The target is a C_GCAxxG_C_C family protein from a Bacillota bacterium.

Target sequence: MTIYYTKYWRLIGMKKYLEKIHDMYWNHDLNCATTIIKVLAKKFSFKINKQVIDGLIAIPGGAKHGELCGLVIGPIMFIGMYGRNKGLNEKEIKKICYDFTEGFKDKFYNLQCRKLRPEGFKPSNPSHLCEELTKKVVVYTIYFIENKL

Starting binder sequence: MKNLFKKLKEAGFTDEEIEKLKTLDNKDKAKELKKLLKEKLKAKGKELPEEQEDILVEFAADSLYPDQLQNQAIDFIKEVLNSQ

Here is the predicted structure of the unmutated complex.
Amino acid sequence: MTIYYTKYWRLIGMKKYLEKIHDMYWNHDLNCATTIIKVLAKKFSFKINKQVIDGLIAIPGGAKHGELCGLVIGPIMFIGMYGRNKGLNEKEIKKICYDFTEGFKDKFYNLQCRKLRPEGFKPSNPSHLCEELTKKVVVYTIYFIENKL
Amino acid sequence: MKNLFKKLKEAGFTDEEIEKLKTLDNKDKAKELKKLLKEKLKAKGKELPEEQEDILVEFAADSLYPDQLQNQAIDFIKEVLNSQ
């Protein structure tokens, strides 16, 4: 019976994206916003220009001030780019990103980098300390996009 | 986690097994669920590859994953245990 393989392939596919997060943090030393946007780009087969990636280098937390989490910034930037490509107007994009961010708050209880880090916030702390949160946020974002776009 | 325990009961997990799972944090819950899943599969003459067991219990046991993913993993556990 192929039913098990069909449902299992969705779970395997999701796990493979989570493994890429580990690789990006530990073997490529990427920040959280860059990591999550690259994974979303692969999942949705959407090309992200280098200039966008370069613009994300210092974005997490507002240049490491512990403010808006790069795991919120990356997804809403991706939703903007991907949603515009699919024909959504600016008003629709703003609404969807607001809903994404509200859902993020409901699930993860905060938007601020300094509040989301389990060890507290220190600008010198490496980005890979957010690996487990990144995995949860990627899955949340994939399901959000699939249901709303 | 309310849906996890309800669905595990439907899959044939005992009240004693479920009460033990309720006392564990997500990491230990996944380990215990893997042990129980392996035992129940063996009792039915079945097994899953270790990687598949790991994926299922990780997604089923951690409530920080979206409900849809968690429910898919739990439903797959139910189907494997209840299938012929």
């Amino acid at each position: 019976m192929t039913i098990y393989y069909t449902k299992y392939w969705r779970l395997i596919g999701m796990k493979k994206y989570l493994e890429k997060i580990h690789d990006m943090y530990w073997n490529h030393d990427l920040n959280c916003a860059t990591t999550i946007i690259k994974v979303l780009a692969k999942k949705f087969s959407f090309k992200i220009n280098k200039q966008v990636i370069d613009g994300l280098i210092a974005i997490p937390g507002g240049a490491k001030h512990g403010e808006l989490c790069g795991l919120v910034i990356g997804p809403i930037m991706f939703i903007g780019m991907y949603g515009r490509n699919k024909g959504l107007n600016e008003k629709e994009i703003k609404k969807i990103c607001y809903d994404f961010t509200e859902g993020f708050k409901d699930k993860f209880y905060n938007l601020q980098c300094r509040k989301l880090r389990p060890e507290g916030f220190k600008p010198s702390n490496p980005s890979h300390l957010c690996e487990e949160l990144t995995k949860k946020v990627v899955v949340y974002t994939i399901y959000f996009i699939e249901n709303k776009l | 986690m309310k849906n996890l325990f309800k669905k595990l009961k439907e899959a044939g997990f005992t009240d004693e097994e479920i009460e033990k799972l309720k006392t564990l944090d997500n990491k230990d819950k996944a380990k215990e669920l893997k042990k129980l899943l392996k035992e129940k599969l063996k009792a039915k003459g079945k097994e899953l590859p270790e990687e598949q067991e790991d994926i299922l219990v990780e997604f089923a046991a951690d409530s920080l994953y979206p409900d849809q993913l968690q429910n898919q993993a739990i439903d797959f556990i139910k189907e494997v245990l209840n299938s012929q």

All structures and binding effects here are computed predictions that await experimental testing.

## Candidate 1

The binder takes two replacements, E to M at position 58 in helix 4 and E to D at position 79 in helix 5. E58 forms a salt bridge with target K15, and E79 with target K7.

Carrying both, the modelled complex appears less stable than with the parent sequence, which is kept. No reliable pose emerges. Methionine removes a charge and aspartate shortens the reach of another, so either could be responsible.

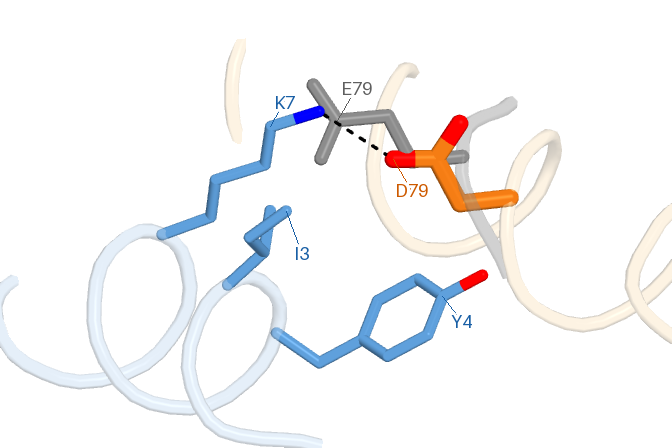
E to D at position 79 is shown near target I3, Y4 and K7, with the old side chain gray, the new one orange and target residues blue. In every panel, a dashed line is a polar contact in that particular model; only those that persist from model to model count as bonds in the text.

## Candidate 2

The replacements are Y to E at position 65 and P to R at position 66, in the loop between helices 4 and 5. Y65 rests against target L18, K136 and V139, with a backbone hydrogen bond to K107. P66 lies on target V139 and Y140.

Predicted binding is far worse than that of the parent sequence, and the pair is dropped. The binder cannot be placed with confidence. Two charged side chains probably suit this largely nonpolar patch poorly.

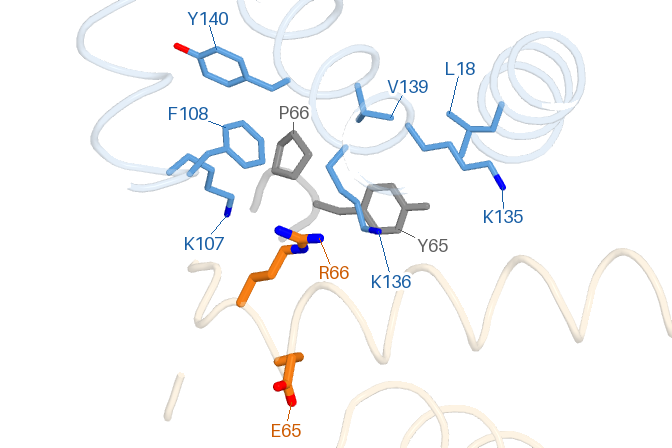
Y to E at position 65 and P to R at position 66 are overlaid on the parent pose, near target L18, K107, K136, V139 and Y140.

## Candidate 3

The same loop residues, which cover target L18, V139 and Y140, change by Y to M at position 65 and P to D at position 66.

Binding is expected to fall sharply relative to the parent sequence, which stays. The pose is uncertain. Keeping position 65 nonpolar is not enough in this pairing; the lost ring, the lost proline rigidity and the added charge may each contribute.

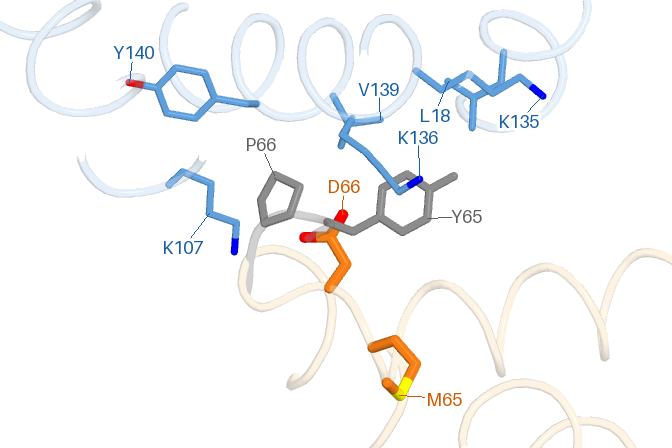
Y to M at position 65 and P to D at position 66 are overlaid on the parent pose, near target L18, K136, V139 and Y140.

## Candidate 4

The replacement is Q to M at position 52 in helix 4, where the glutamine has no consistent contact with the target.

The predicted effect is neutral, and the parent sequence stands. M52 only grazes target I12, while binder L69 loses contact with target Y143. The methionine seems to bury too little surface to matter in this pose.

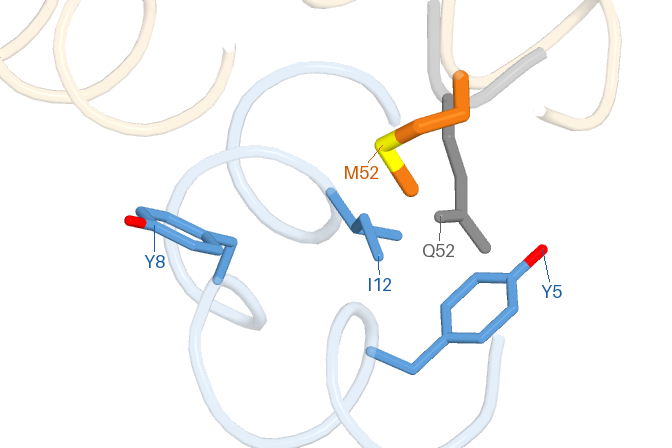
Q to M at position 52 is shown with target Y5, Y8 and I12.

## Candidate 5

Helix 5 takes F to M at position 76 and V to P at position 80. Both original residues lean on target Y4, and F76 also meets target Y8.

With this pair, the modelled complex appears about as stable as with the parent sequence, so neither is adopted. M76 contacts target Y4, K7, Y8 and L11 and makes a backbone hydrogen bond to Y4, which P80 hardly reaches. Target K7 gains contact with binder Q72 but loses its salt bridge to E79. The gains and losses may cancel.

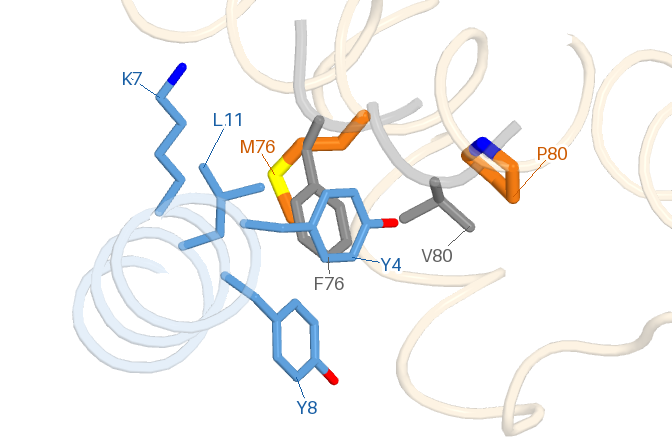
F to M at position 76 and V to P at position 80 are shown with target Y4, K7, Y8 and L11.

## Candidate 6

The single replacement Y to R at position 65 exchanges the ring that sits against target L18, K136 and V139.

Computed binding is much worse than that of the parent sequence, so Y65 stays. No dependable pose is found, but the loss traces to this position alone. Arginine likely covers the nonpolar surface poorly and brings positive charge close to target lysines.

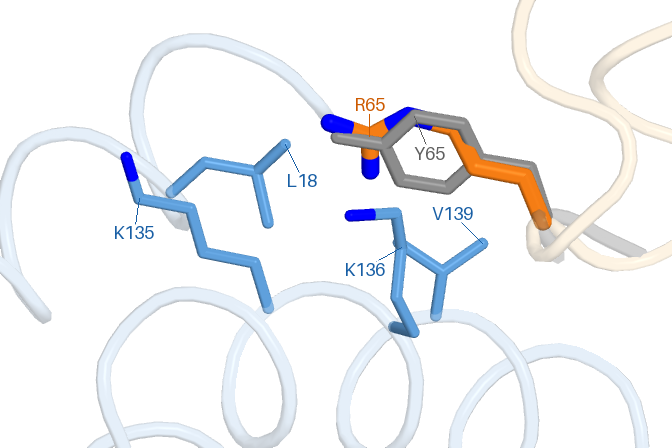
Y to R at position 65 is overlaid on the parent pose beside target L18, K135, K136 and V139.

## Candidate 7

Near the binder's C terminus, the replacement is S to M at position 83. The serine hydrogen-bonds to target Y4.

Binding is expected to stay level with the parent sequence, which is retained. M83 lies against target Y4, apparently trading a polar contact for a nonpolar one of similar worth.

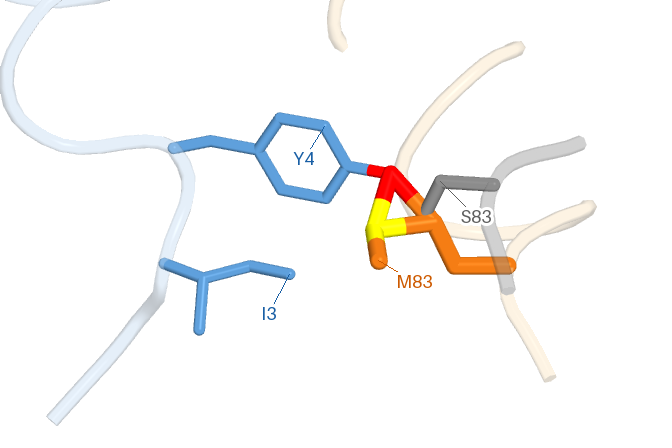
S to M at position 83 is shown with target I3 and Y4.

## Candidate 8

The replacement is Y to Q at position 65, again at the binder's contact with target L18, K136 and V139.

The prediction is strongly unfavorable, and the replacement is discarded. The binder's placement is unresolved. Glutamine is neutral, so unwanted charge cannot explain every loss here; the large aromatic ring itself probably matters.

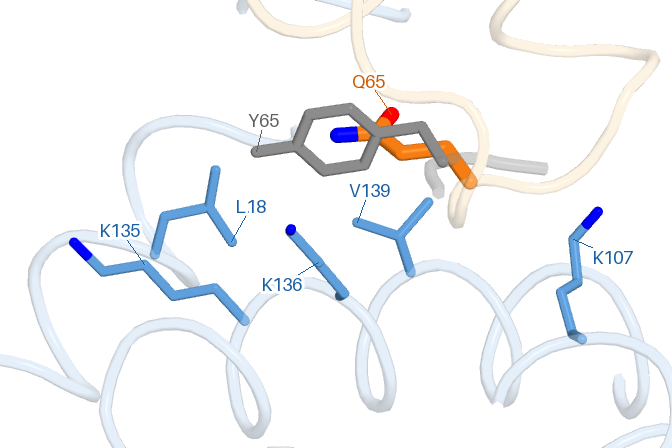
Y to Q at position 65 is shown with target L18, K107, K136 and V139.

## Candidate 9

Helix 5 takes Q to L at position 72. The glutamine only brushes target L11 and Y143.

Carrying leucine, the modelled complex appears more stable, and this candidate becomes the parent sequence. L72 settles against target K7, R10 and L11. It likely extends the nonpolar interface over L11 and the hydrocarbon stems of the two basic residues.

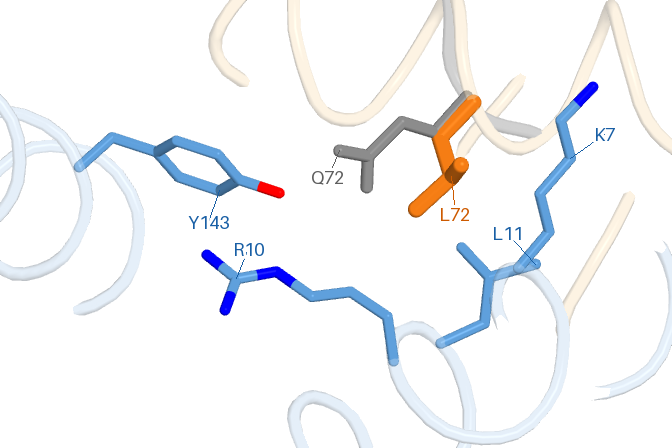
Q to L at position 72 is shown with target K7, R10, L11 and Y143.

## Candidate 10

The replacements are Q to W at position 52 and Y to V at position 65. In the new parent sequence, Q52 touches target Y8, while Y65 still covers target L18, K136 and V139.

Predicted binding is far poorer than that of the parent sequence, and neither is kept. There is no trustworthy pose. Losing Y65 could account for this, as in earlier candidates, though the bulky tryptophan may add a cost.

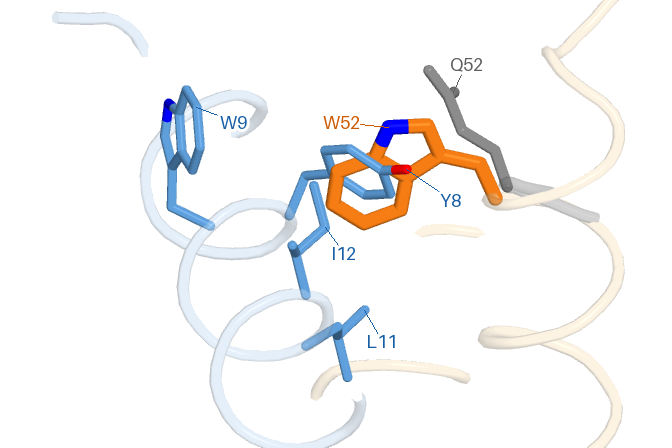
Q to W at position 52 is overlaid on the parent pose near target Y8, W9, L11 and I12.

## Candidate 11

This candidate combines Q to M at position 52 with L to R at position 64. Q52 contacts target Y8, and the loop residue L64 contacts target K136.

Binding is expected to increase greatly, and both replacements join L72 in the parent sequence. The pose shifts. R64 lies against target E132, a suitable charge pairing, although no salt bridge is assigned. M52 rests on target Y8, now joined by binder I55 and L56, and I55 also gains target I12. Binder I55 and E58 let go of target K15, and F59 leaves target M14.

The nonpolar cluster around target Y8 plausibly outweighs the lost E58 salt bridge. M52 alone is neutral in candidate 4, which suggests a role for R64 or the combination, but that test uses a different parent sequence.

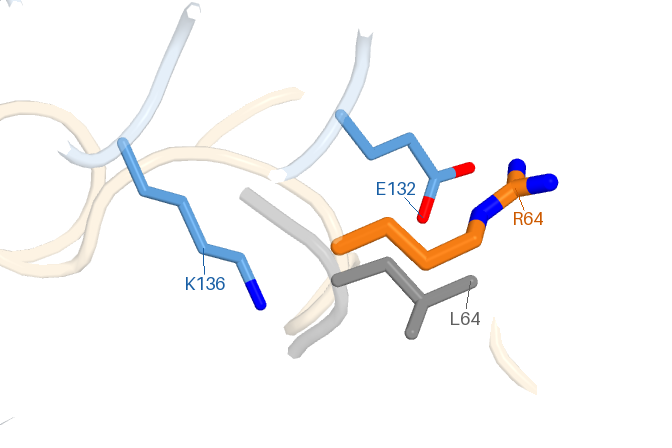
L to R at position 64 is shown near target E132 and K136, with the previous binder overlaid on the new pose.

## Candidate 12

The replacements are R to N at position 64 and L to I at position 69. R64 meets target E132, and L69, in helix 5, sits among target L11, M14, L18 and V139.

The pair is predicted to be highly unfavorable and is set aside. The binder moves: N64 meets target K136, and I69 exchanges target L18 for Y143. Binder I55 and L56 leave target Y8, and the E58 salt bridge to target K15 returns. Either replacement might undo the arrangement reached in candidate 11.

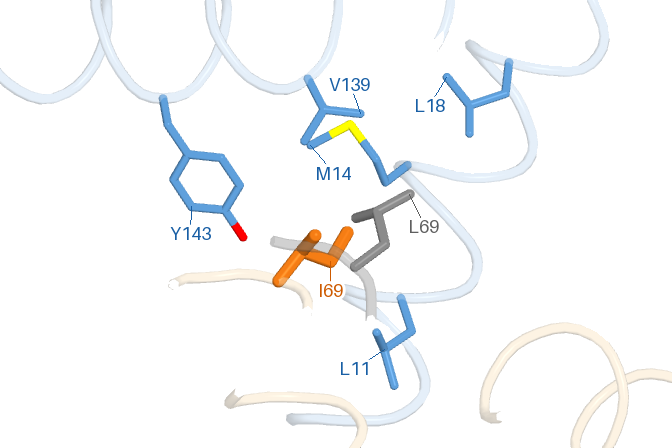
L to I at position 69 is shown with target L11, M14, L18, V139 and Y143.

## Candidate 13

The replacement is Q to M at position 68 in helix 5, where glutamine lies along target V139 and Y143.

With methionine, the modelled complex appears as stable as with the parent sequence, which is unchanged. M68 touches the same two residues, suggesting that a less polar side chain of similar length adds little here.

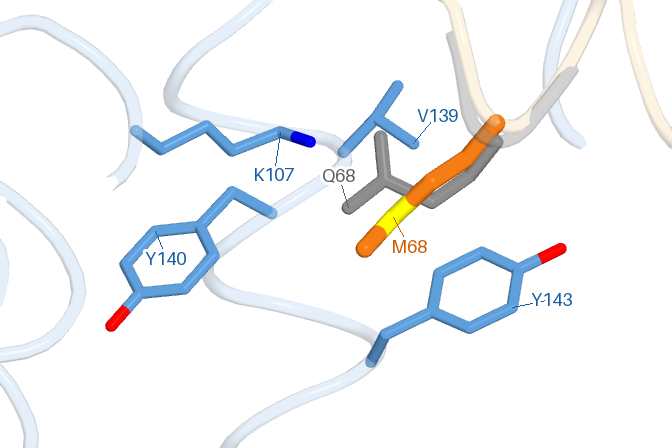
Q to M at position 68 is shown with target K107, V139, Y140 and Y143.

## Candidate 14

Helix 1 takes L to S at position 4. This binder leucine makes no lasting contact with the target.

Computed binding is far worse than that of the parent sequence, so L4 is retained. S4 also lacks a steady target contact, yet the pose shifts. Binder I55 and L56 lose target Y8 and P66 loses target L18, while I55 and E58 return to target K15 and F59 to target M14. Direct contacts do not explain this; L4 may support the fold that positions the binding helices.

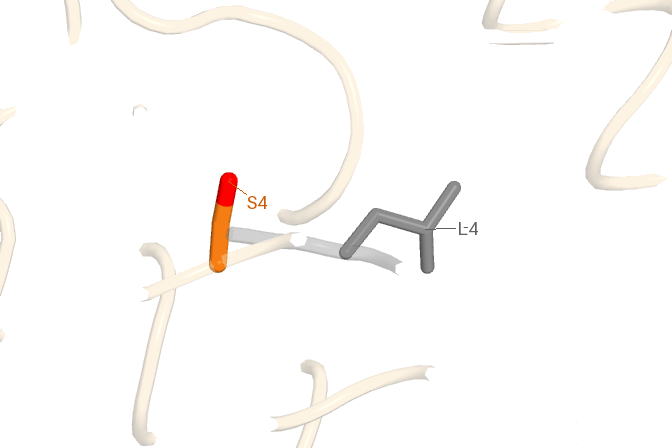
L to S at position 4 is shown, with no target residue close enough to draw.

## Candidate 15

The replacements are I to V at position 18 in helix 2 and D to N at position 25 in a loop. Neither binder residue steadily touches the target.

Binding is expected to remain level, and the parent sequence carries on. The new residues also stay off the interface, and binder S83 loses target I3. Both changes are conservative and probably leave the fold intact.

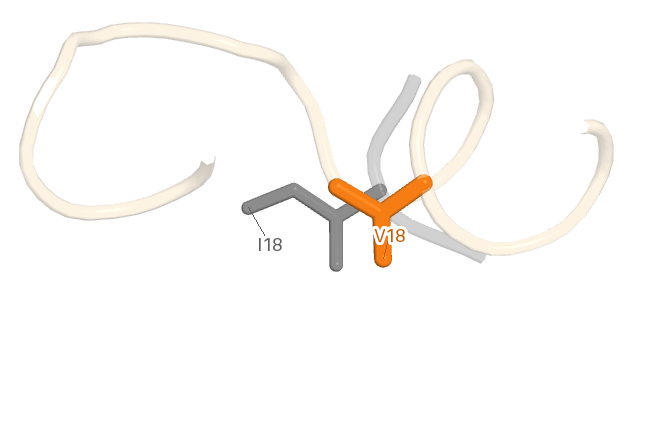
I to V at position 18 is shown, with no target residue within drawing range.

## Candidate 16

The replacement is A to L at position 73 in helix 5. The alanine makes only glancing contact with target L11.

The computed effect is strongly unfavorable, and A73 stays. No convincing pose is available to show why. Leucine may crowd target L11 or the binder's own helices, since a light contact need not mean spare room.

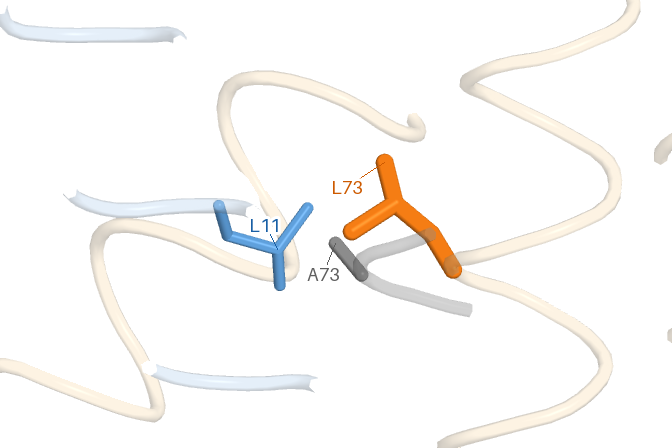
A to L at position 73 is shown with target L11.

## Candidate 17

The replacements are F to Y at position 59 and S to N at position 83. F59, in helix 4, nestles among target L11, K15 and L18, while S83 touches target I3.

Carrying both, the modelled complex appears far less stable than with the parent sequence, which is kept. The pose is undetermined. A hydroxyl buried among the target leucines is a plausible cause, given that position 83 tolerates methionine earlier, but neither replacement is tested alone.

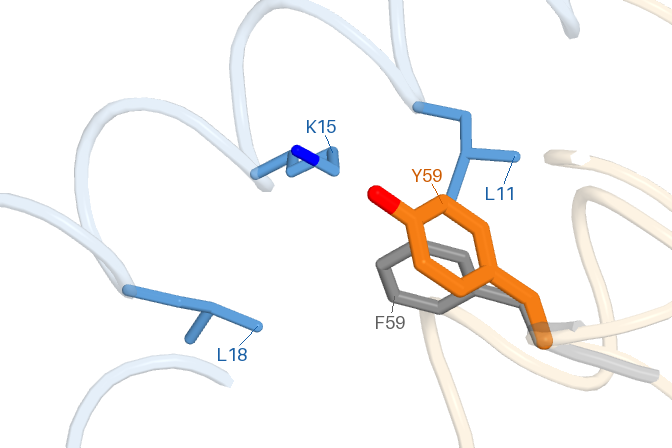
F to Y at position 59 is overlaid on the parent pose with target L11, K15 and L18.

## Candidate 18

The replacement I to V at position 18 comes alone, at a binder site without steady target contact.

Predicted binding is on par with that of the parent sequence, so I18 remains. V18 stays away from the interface. Binder S83 again loses target I3, which suggests that this contact is worth little.

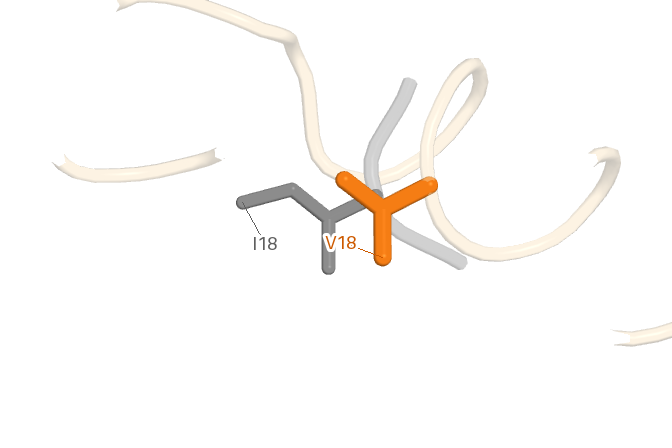
I to V at position 18 is shown, with no target residue near enough to include.

## Candidate 19

The replacements are M to Y at position 52 and L to Q at position 72. M52 contacts target Y8, and L72 contacts target K7, R10 and L11.

Binding is expected to drop steeply relative to the parent sequence, which is retained. In a shifted pose, Y52 meets target M1 and I12, and Q72 only skims target Y8, L11 and Y143. Binder L48 and P49 reach target M1 and E51 reaches target K15, but I55 and L56 leave target Y8. Losing L72 likely contributes, given candidate 9, and the larger Y52 may displace helix 4.

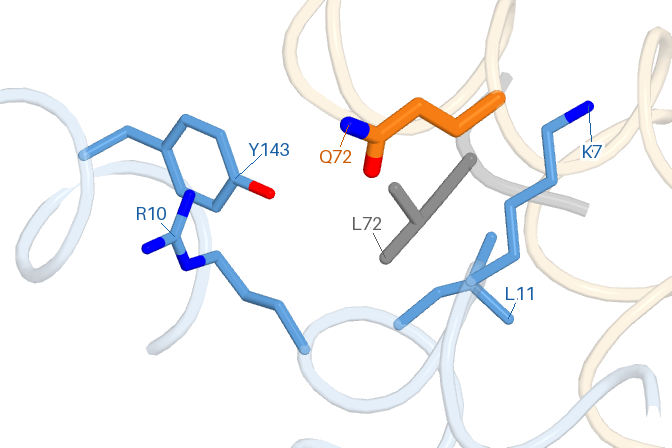
L to Q at position 72 is shown with target K7, R10, L11 and Y143.

## The resulting design

Candidate 11 is the best overall, with predicted binding far better than the starting binder's. It carries Q to M at position 52, L to R at position 64 and Q to L at position 72.

Final binder sequence: MKNLFKKLKEAGFTDEEIEKLKTLDNKDKAKELKKLLKEKLKAKGKELPEEMEDILVEFAADSRYPDQLQNLAIDFIKEVLNSQ

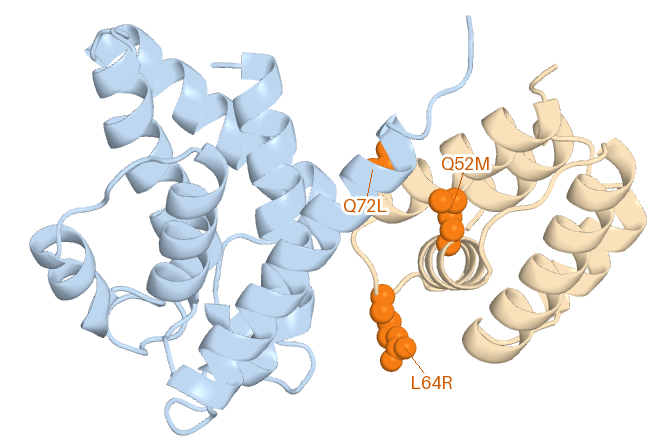
The whole final complex is shown with the target pale blue, the binder pale orange and side chains that differ from the start as orange spheres.

The predictions favor a largely nonpolar binder face built from helices 4 and 5 and their connecting loop. Binder M52, I55, L56 and F76 gather around target Y8, while F59 and L69 cover target L11 and L18, and P66 spans target L18, K136 and V139. Single replacements give the clearest support for an aromatic Y65 against target L18, an aliphatic L72 against target K7, R10 and L11, and a small A73.

Complementary charges border this face in the model: binder R64 lies by target E132, and D67 and E79 form salt bridges with target K107 and K7, respectively. The E58 bridge to target K15 appears dispensable in the final pose, and binder positions 68 and 83 accept methionine without gain.

The predictions favor avoiding arginine or glutamine at binder position 65, extra bulk at 73 and a small polar residue at 4, even though that site lies off the interface. With less certainty, because the evidence comes from paired replacements, they also favor leaving binder F59, R64, P66 and L69 as they are.